Interviewer: The target is a DUF4327 domain-containing protein from Candidatus Atelocyanobacterium thalassa: MTKQLTHPMMKFQRKVSLLVESKVLKPSDSIWKLALLYDNEWSYWKKELLDFGFVMQDPVSEVLLVEAWDEE

The starting binder is a nanobody, numbered sequentially rather than by an antibody scheme: EVQLVESGGGLVQPGGSLRLSCAASGVTISSYATGWFRQAPGKGREFVATHSSTGGGDRTNYADSVKGRFTISRDNAGNSVYLQMNSLRAEDTAVYYCLFRRTKISRRGGRGAYWGQGTQVTVSS

Co-folded model of the target and the binder:
């Protein structure tokens, strides 16, 4: 199975999924909680999430439901 | 126009059961992940359960506080999603909302999620 051409948001999403699996995040935690975990990188990821139609009050579990991130 | 209509809420004693339904129109739910969230007075919306189909498989996820008591399911032919709630407790009292989330989303494509208007569940002696 080829794993090339992964959208950056899919890599971000996988990292969030691992944080939930390891119990660092709860599925019910709001996206705001990621700010505490992503330090210097948060402003970049916050902008990406906003561009894709999320708001910071959305639960982390909603991010994990996305199957494809499309630039168009 | 997309509409999600929740039903099945009500007043129930602790230990009781309710089954919530969410009927969708204007969208085919097979293209969406679905879920239930709840909001108690003075609090934000809290994750309860989600259901998604990924390549023909079913994936469910539950908040720790409801695992073993609540079951999410969906009926693609009836364009509906359900939440079976057993062993209800006072802390389950909330307005319950269903969510349909588009699983293929695009940059600047707007919100890819639809929410119902909510159905009240009250667990009280």
């Amino acid at each position: 199975m080829t794993k090339q051409l992964t959208h950056p948001m899919m890599k971000f999403q996988r990292k969030v999924s691992l944080l939930v699996e390891s119990k660092v995040l709860k599925p019910s935690d709001s996206i705001w909680k990621l700010a505490l975990l992503y330090d210097n990188e948060w402003s970049y990821w916050k902008k990406e999430l906003l561009d894709f139609g999320f708001v910071m009050q959305d639960p982390v579990s909603e991010v994990l439901l996305v199957e494809a991130w499309d630039e168009e | 126009e997309v509409q999600l209509v929740e039903s099945g809420g009500g007043l129930v004693q602790p230990g009781g059961s309710l089954r919530l339904s969410c009927a969708a129109s204007g969208v085919t739910i097979s293209s969406y992940a679905t879920g239930w969230f709840r909001q108690a007075p003075g609090k934000g919306r809290e994750f309860v359960a989600t259901h998604s189909s990924t390549g023909g498989g079913d994936r469910t996820n539950y908040a720790d506080s409801v695992k073993g008591r609540f079951t999410i399911s969906r009926d693609n032919a009836g364009n509906s999603v359900y939440l079976q709630m057993n062993s209800l407790r006072a802390e389950d009292t909330a307005v319950y909302y269903c969510l349909f989330r588009r699983t293929k989303i695009s940059r600047r494509g707007g919100r890819g999620a639809y929410w119902g208007q909510g159905t009240q569940v009250t667990v009280s002696s």

What is the site like?

Designer: It is rich in acidic residues, interspersed with hydrophobic ones such as the target's Phe52, Phe54 and Leu65. Every structure and binding effect here is computed, not measured.

Interviewer: How does binding change with alanine in place of the binder's Thr50, tyrosine in place of Arg101 and aspartate in place of Arg111?

Designer: It is predicted to be greatly impaired, so the starting design remains the incumbent, our best so far. Thr50 contacts target Leu65, and both arginines pair with target Glu62. The variant has no reliable pose, plausibly because it brings negative charge to an acidic surface.

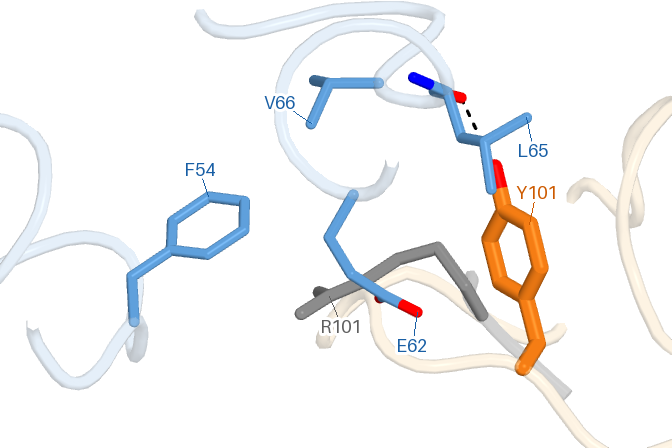
Tyrosine in place of Arg101, with the old side chain gray, the new orange, and target Phe54, Glu62 and Leu65 blue. Each close-up shows one of several predicted models, with close polar atoms joined by dashes; the description keeps to bonds found in a majority of the models.

Interviewer: How would methionine in place of Ser52, tryptophan in place of Thr103 and asparagine in place of Arg111 fare?

Designer: Likely worse than the incumbent. Its placement is uncertain, but asparagine cannot keep Arg111's salt bridges to target Asp58 and Glu62, and tryptophan may crowd target Glu67.

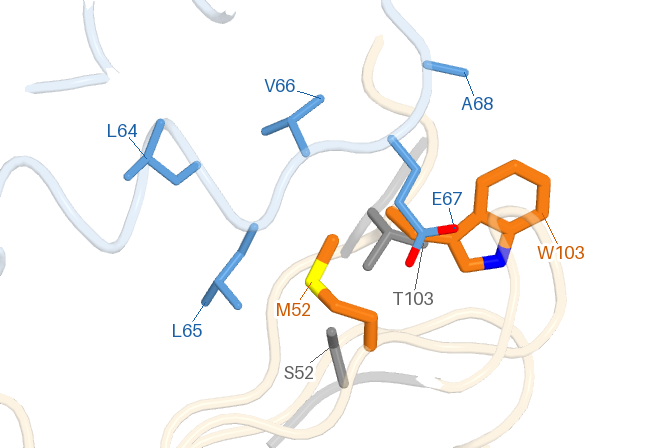
Tryptophan in place of Thr103 and methionine in place of Ser52, near target Leu65 and Glu67.

Interviewer: Does tyrosine in place of Ile105 make binding more or less favourable?

Designer: Less, by prediction. Ile105 nestles among target Phe52, Phe54, Val66 and Trp69. No clear pose emerges with tyrosine, whose larger, hydroxyl-bearing ring may fit this hydrophobic patch poorly.

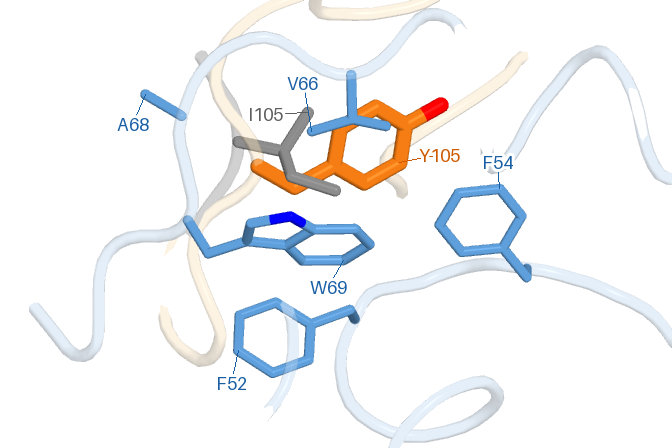
Tyrosine in place of Ile105, near target Phe52, Phe54 and Trp69.

Interviewer: Characterise the effect of leucine in place of Arg107.

Designer: Predicted binding is greatly impaired. Arg107 forms salt bridges with target Glu48, Asp51 and Glu71. Leucine offers that cluster no charge, which may be why the variant cannot be placed reliably.

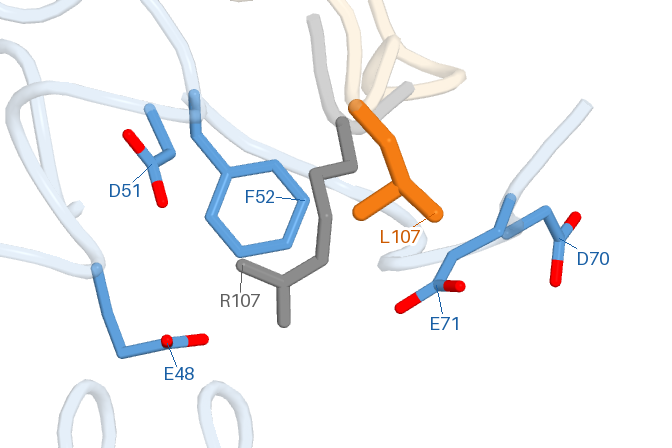
Leucine in place of Arg107, near target Glu48, Asp51 and Glu71.

Interviewer: Were the binder to carry tyrosine in place of Ser52, how would it do?

Designer: Likely worse. Ser52 has no consistent target contact and the variant's pose is unresolved, so contacts don't explain this.

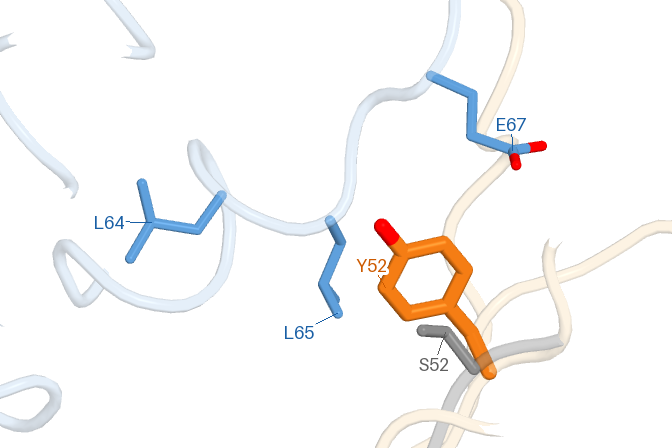
Tyrosine in place of Ser52, near target Leu64, Leu65 and Glu67.

Interviewer: How does histidine in place of Ala113 affect the favourability of binding?

Designer: It is predicted to rise, making this the incumbent. Alanine only grazes target Glu62, whereas histidine reaches far enough to pack against it and hydrogen-bond. That apparently outweighs binder Arg111 losing its bridge to Glu62, while gaining contact with target Val55.

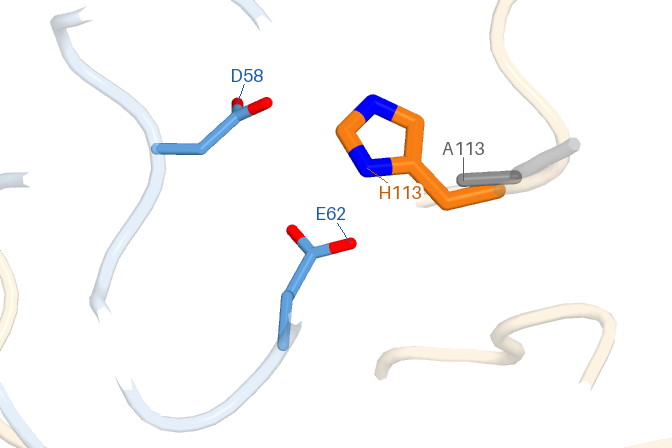
Histidine in place of Ala113, near target Asp58 and Glu62.

Interviewer: What comes of isoleucine in place of Thr54, leucine in place of Thr103 and proline in place of Ile105?

Designer: Greatly impaired binding is predicted, with no dependable pose. Residues 103 and 105 pair backbone to backbone with target Glu67, Ala68 and Asp70. Proline lacks an amide hydrogen and could break that pairing, though its effect isn't isolated.

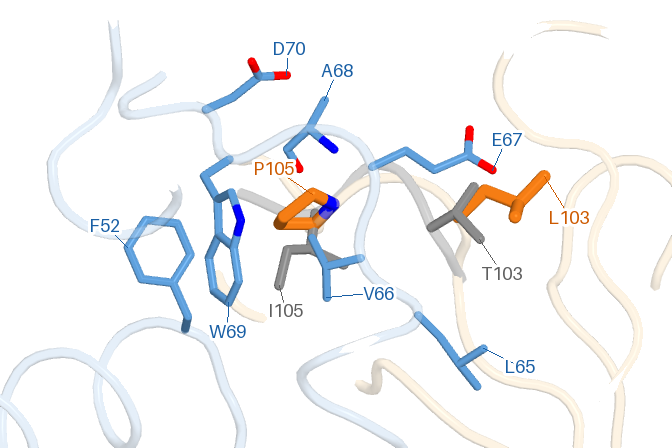
Proline in place of Ile105 and leucine in place of Thr103, overlaid on the earlier pose beside target Glu67, Ala68 and Asp70.

Interviewer: How would alanine in place of Ser53, asparagine in place of Thr103 and tyrosine in place of Arg111 compare?

Designer: Likely far worse, and its position is unclear. Ser53 has no regular partner, so losing Arg111's bridge to target Asp58 or disturbing Thr103 against target Glu67 seems the likelier cause.

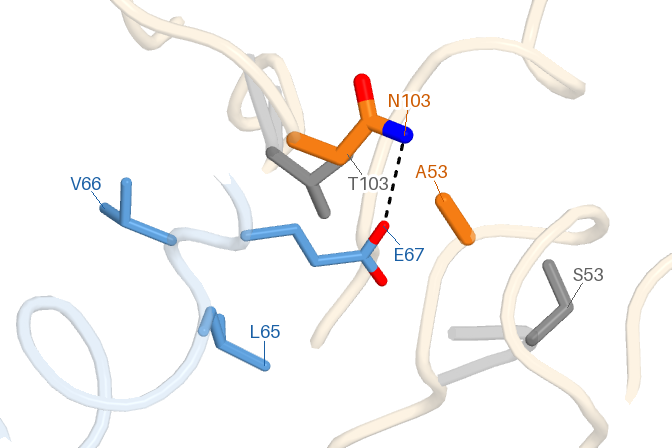
Asparagine in place of Thr103 and alanine in place of Ser53, near target Leu65, Val66 and Glu67.

Interviewer: What happens to favourability with asparagine in place of Ala33?

Designer: It is expected to fall. Asparagine still touches target Leu65 and adds a hydrogen bond to its backbone, but binder His113 loses its bond to target Glu62, possibly a poor trade.

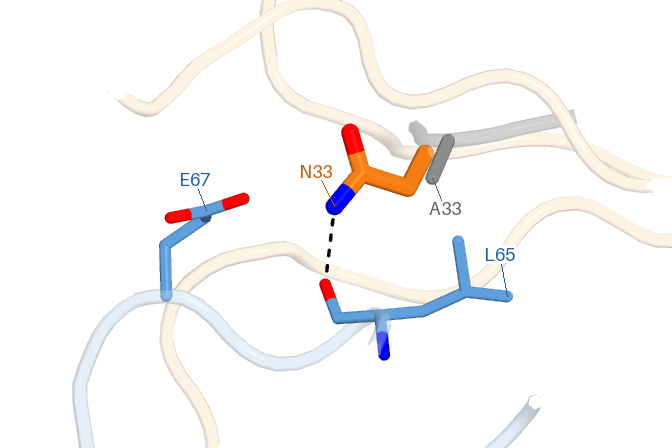
Asparagine in place of Ala33, near target Leu65 and Glu67.

Interviewer: Characterise isoleucine in place of Thr54 alone.

Designer: Predicted binding is essentially unchanged, and threonine stays. Isoleucine keeps the packing against target Glu67 but drops the hydrogen bond, suggesting that bond adds little.

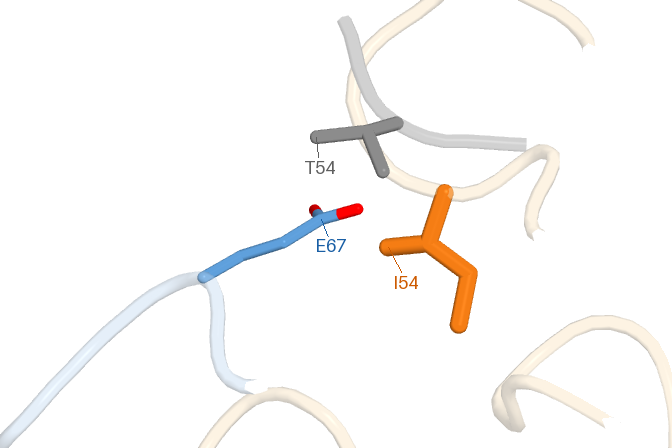
Isoleucine in place of Thr54, near target Glu67.

Interviewer: How would aspartate in place of Leu99, leucine in place of Arg107 and lysine in place of Arg111 fare?

Designer: Likely far worse, without a settled pose. The Arg107 mutation is already damaging alone, and aspartate may be repelled by target Glu62, which Leu99 rests against.

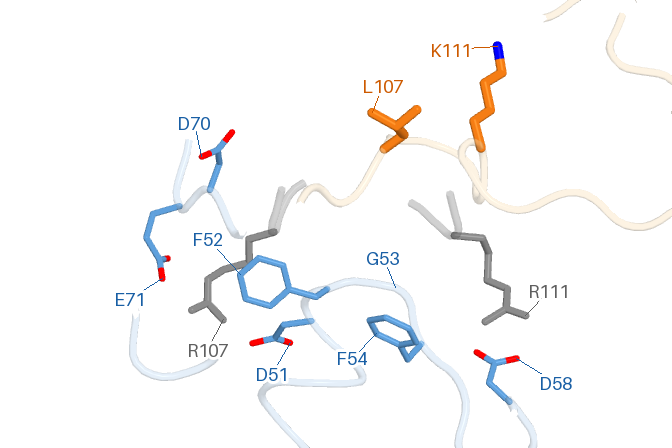
Leucine in place of Arg107 and lysine in place of Arg111, overlaid on the earlier pose beside target Asp51, Asp58 and Glu71.

Interviewer: How does favourability respond to histidine in place of Ser52, tyrosine in place of Ile105 and isoleucine in place of Ser106?

Designer: It drops sharply in the prediction. In the incumbent, Ser52 hydrogen-bonds to target Glu67 and Ser106 touches target Asp70. The new contacts are uncertain, but tyrosine at 105, unfavourable alone, probably contributes.

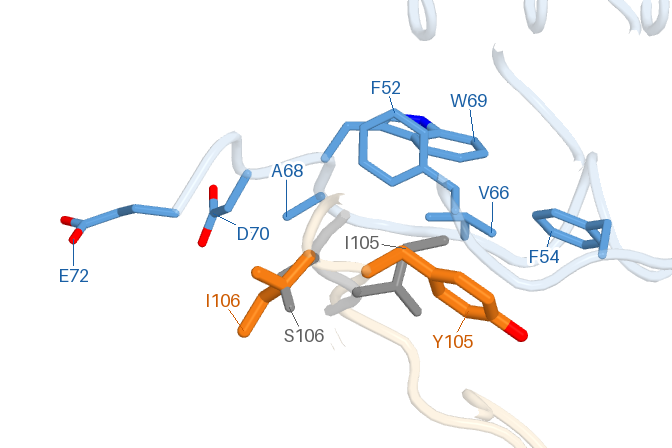
Tyrosine in place of Ile105 and isoleucine in place of Ser106, near target Phe52, Trp69 and Asp70.

Interviewer: What is the outcome of arginine in place of Lys104?

Designer: Computed binding is about the same, so the incumbent stands. Arginine retains contact with target Ala68 and adds a salt bridge to target Asp70, perhaps offset by the cost of shedding water.

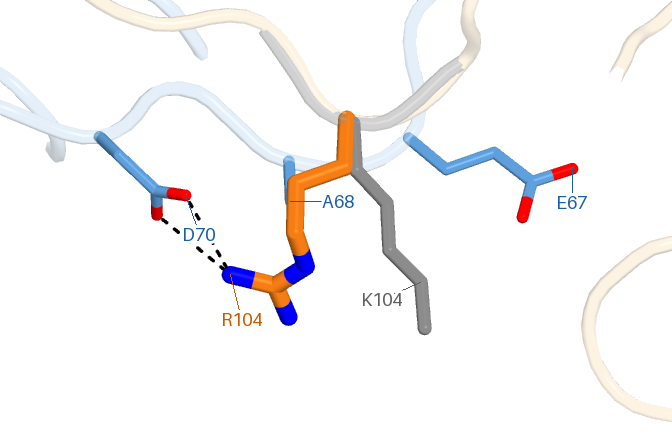
Arginine in place of Lys104, near target Ala68 and Asp70.

Interviewer: How would the binder do with serine in place of Arg107?

Designer: Likely far worse, with no trustworthy pose. Small, polar serine fares as leucine does, suggesting that target Glu48, Asp51 and Glu71 call for reach and positive charge.

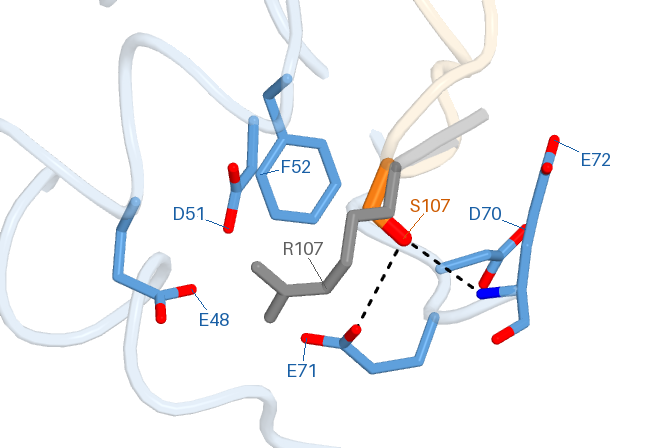
Serine in place of Arg107, near target Glu48, Asp51 and Glu71.

Interviewer: How is favourability affected by asparagine in place of Thr50, arginine in place of Lys104 and asparagine in place of Gly112?

Designer: It is predicted to rise greatly, and this variant becomes the incumbent. Asn50 keeps threonine's contact with target Leu65 while its amide adds hydrogen bonds to target Ser61 and Glu62. Asn112 bonds to the backbone of target Phe52, where glycine has no lasting contact, and Arg104 bridges to target Asp70.

The pose also shifts: binder Phe47 moves from target Pro27 to Pro59, and binder Ser52 trades its bond to target Glu67 for packing against Leu65. Since Arg104 is neutral alone, the asparagines may matter more, but neither is isolated.

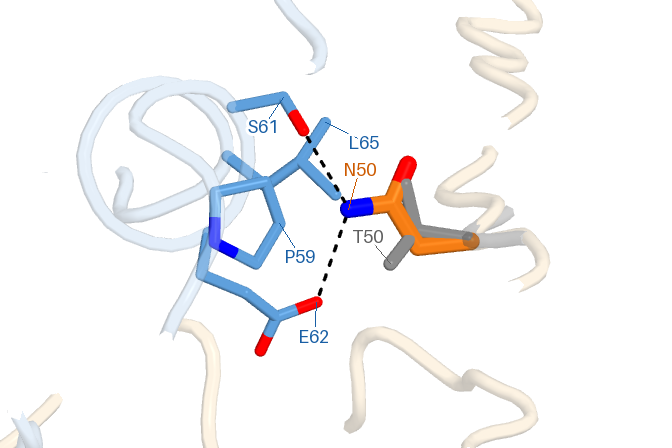
Asparagine in place of Thr50, with the old binder overlaid on the new pose beside target Ser61, Glu62 and Leu65.

Interviewer: Characterise threonine in place of Asn50, leucine in place of Thr103 and proline in place of Ile105.

Designer: Predicted binding is greatly impaired, and no convincing pose remains. The variant gives up the amide that bonds to target Ser61 and Glu62, and proline may again disrupt the backbone pairing.

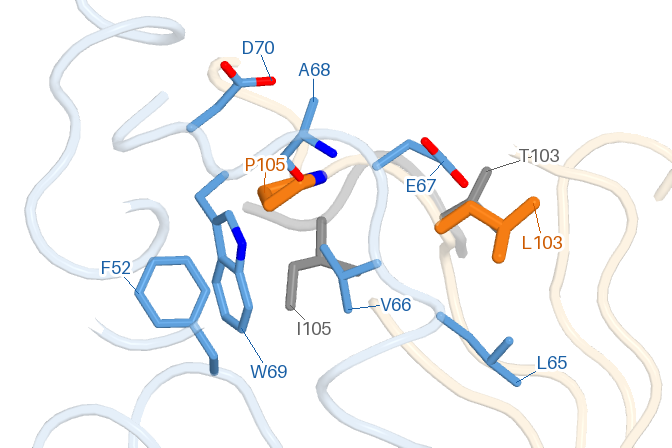
Proline in place of Ile105 and leucine in place of Thr103, overlaid on the earlier pose beside target Glu67, Ala68 and Asp70.

Interviewer: Which design is best overall?

Designer: The one carrying Asn50, Arg104, Asn112 and His113, predicted to bind far better than the start, with a confidently modelled interface: EVQLVESGGGLVQPGGSLRLSCAASGVTISSYATGWFRQAPGKGREFVANHSSTGGGDRTNYADSVKGRFTISRDNAGNSVYLQMNSLRAEDTAVYYCLFRRTRISRRGGRNHYWGQGTQVTVSS

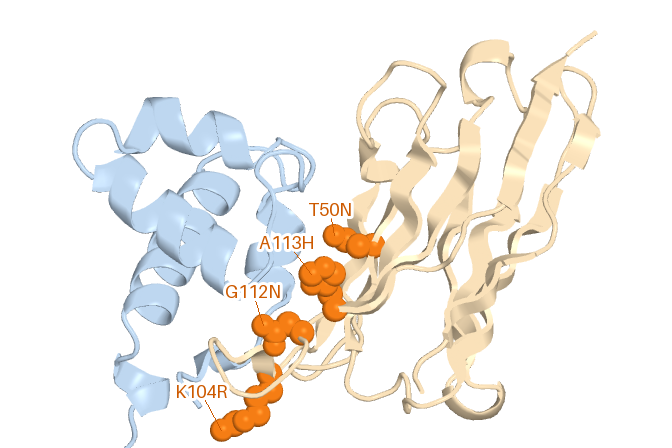
The final complex, with the target pale blue, the binder pale orange and side chains differing from the start as orange spheres.

Interviewer: What does this target want from a binder?

Designer: The predictions favour a CDR3 loop whose backbone at 103, 105 and 107 pairs with target Glu67, Ala68 and Asp70. Isoleucine suits 105, against the aromatic patch, and arginine suits 107, against the acidic cluster.

They also favour polar side chains at 50, 112 and 113, although His113 ends up against target Gly53 rather than Glu62. Position 54 tolerates isoleucine, and 104 takes lysine or arginine. They disfavour leucine or serine at 107, tyrosine at 52 or 105, and asparagine at 33. On the evidence of combined mutations only, they also discourage proline in the paired stretch and new acidic residues facing the site.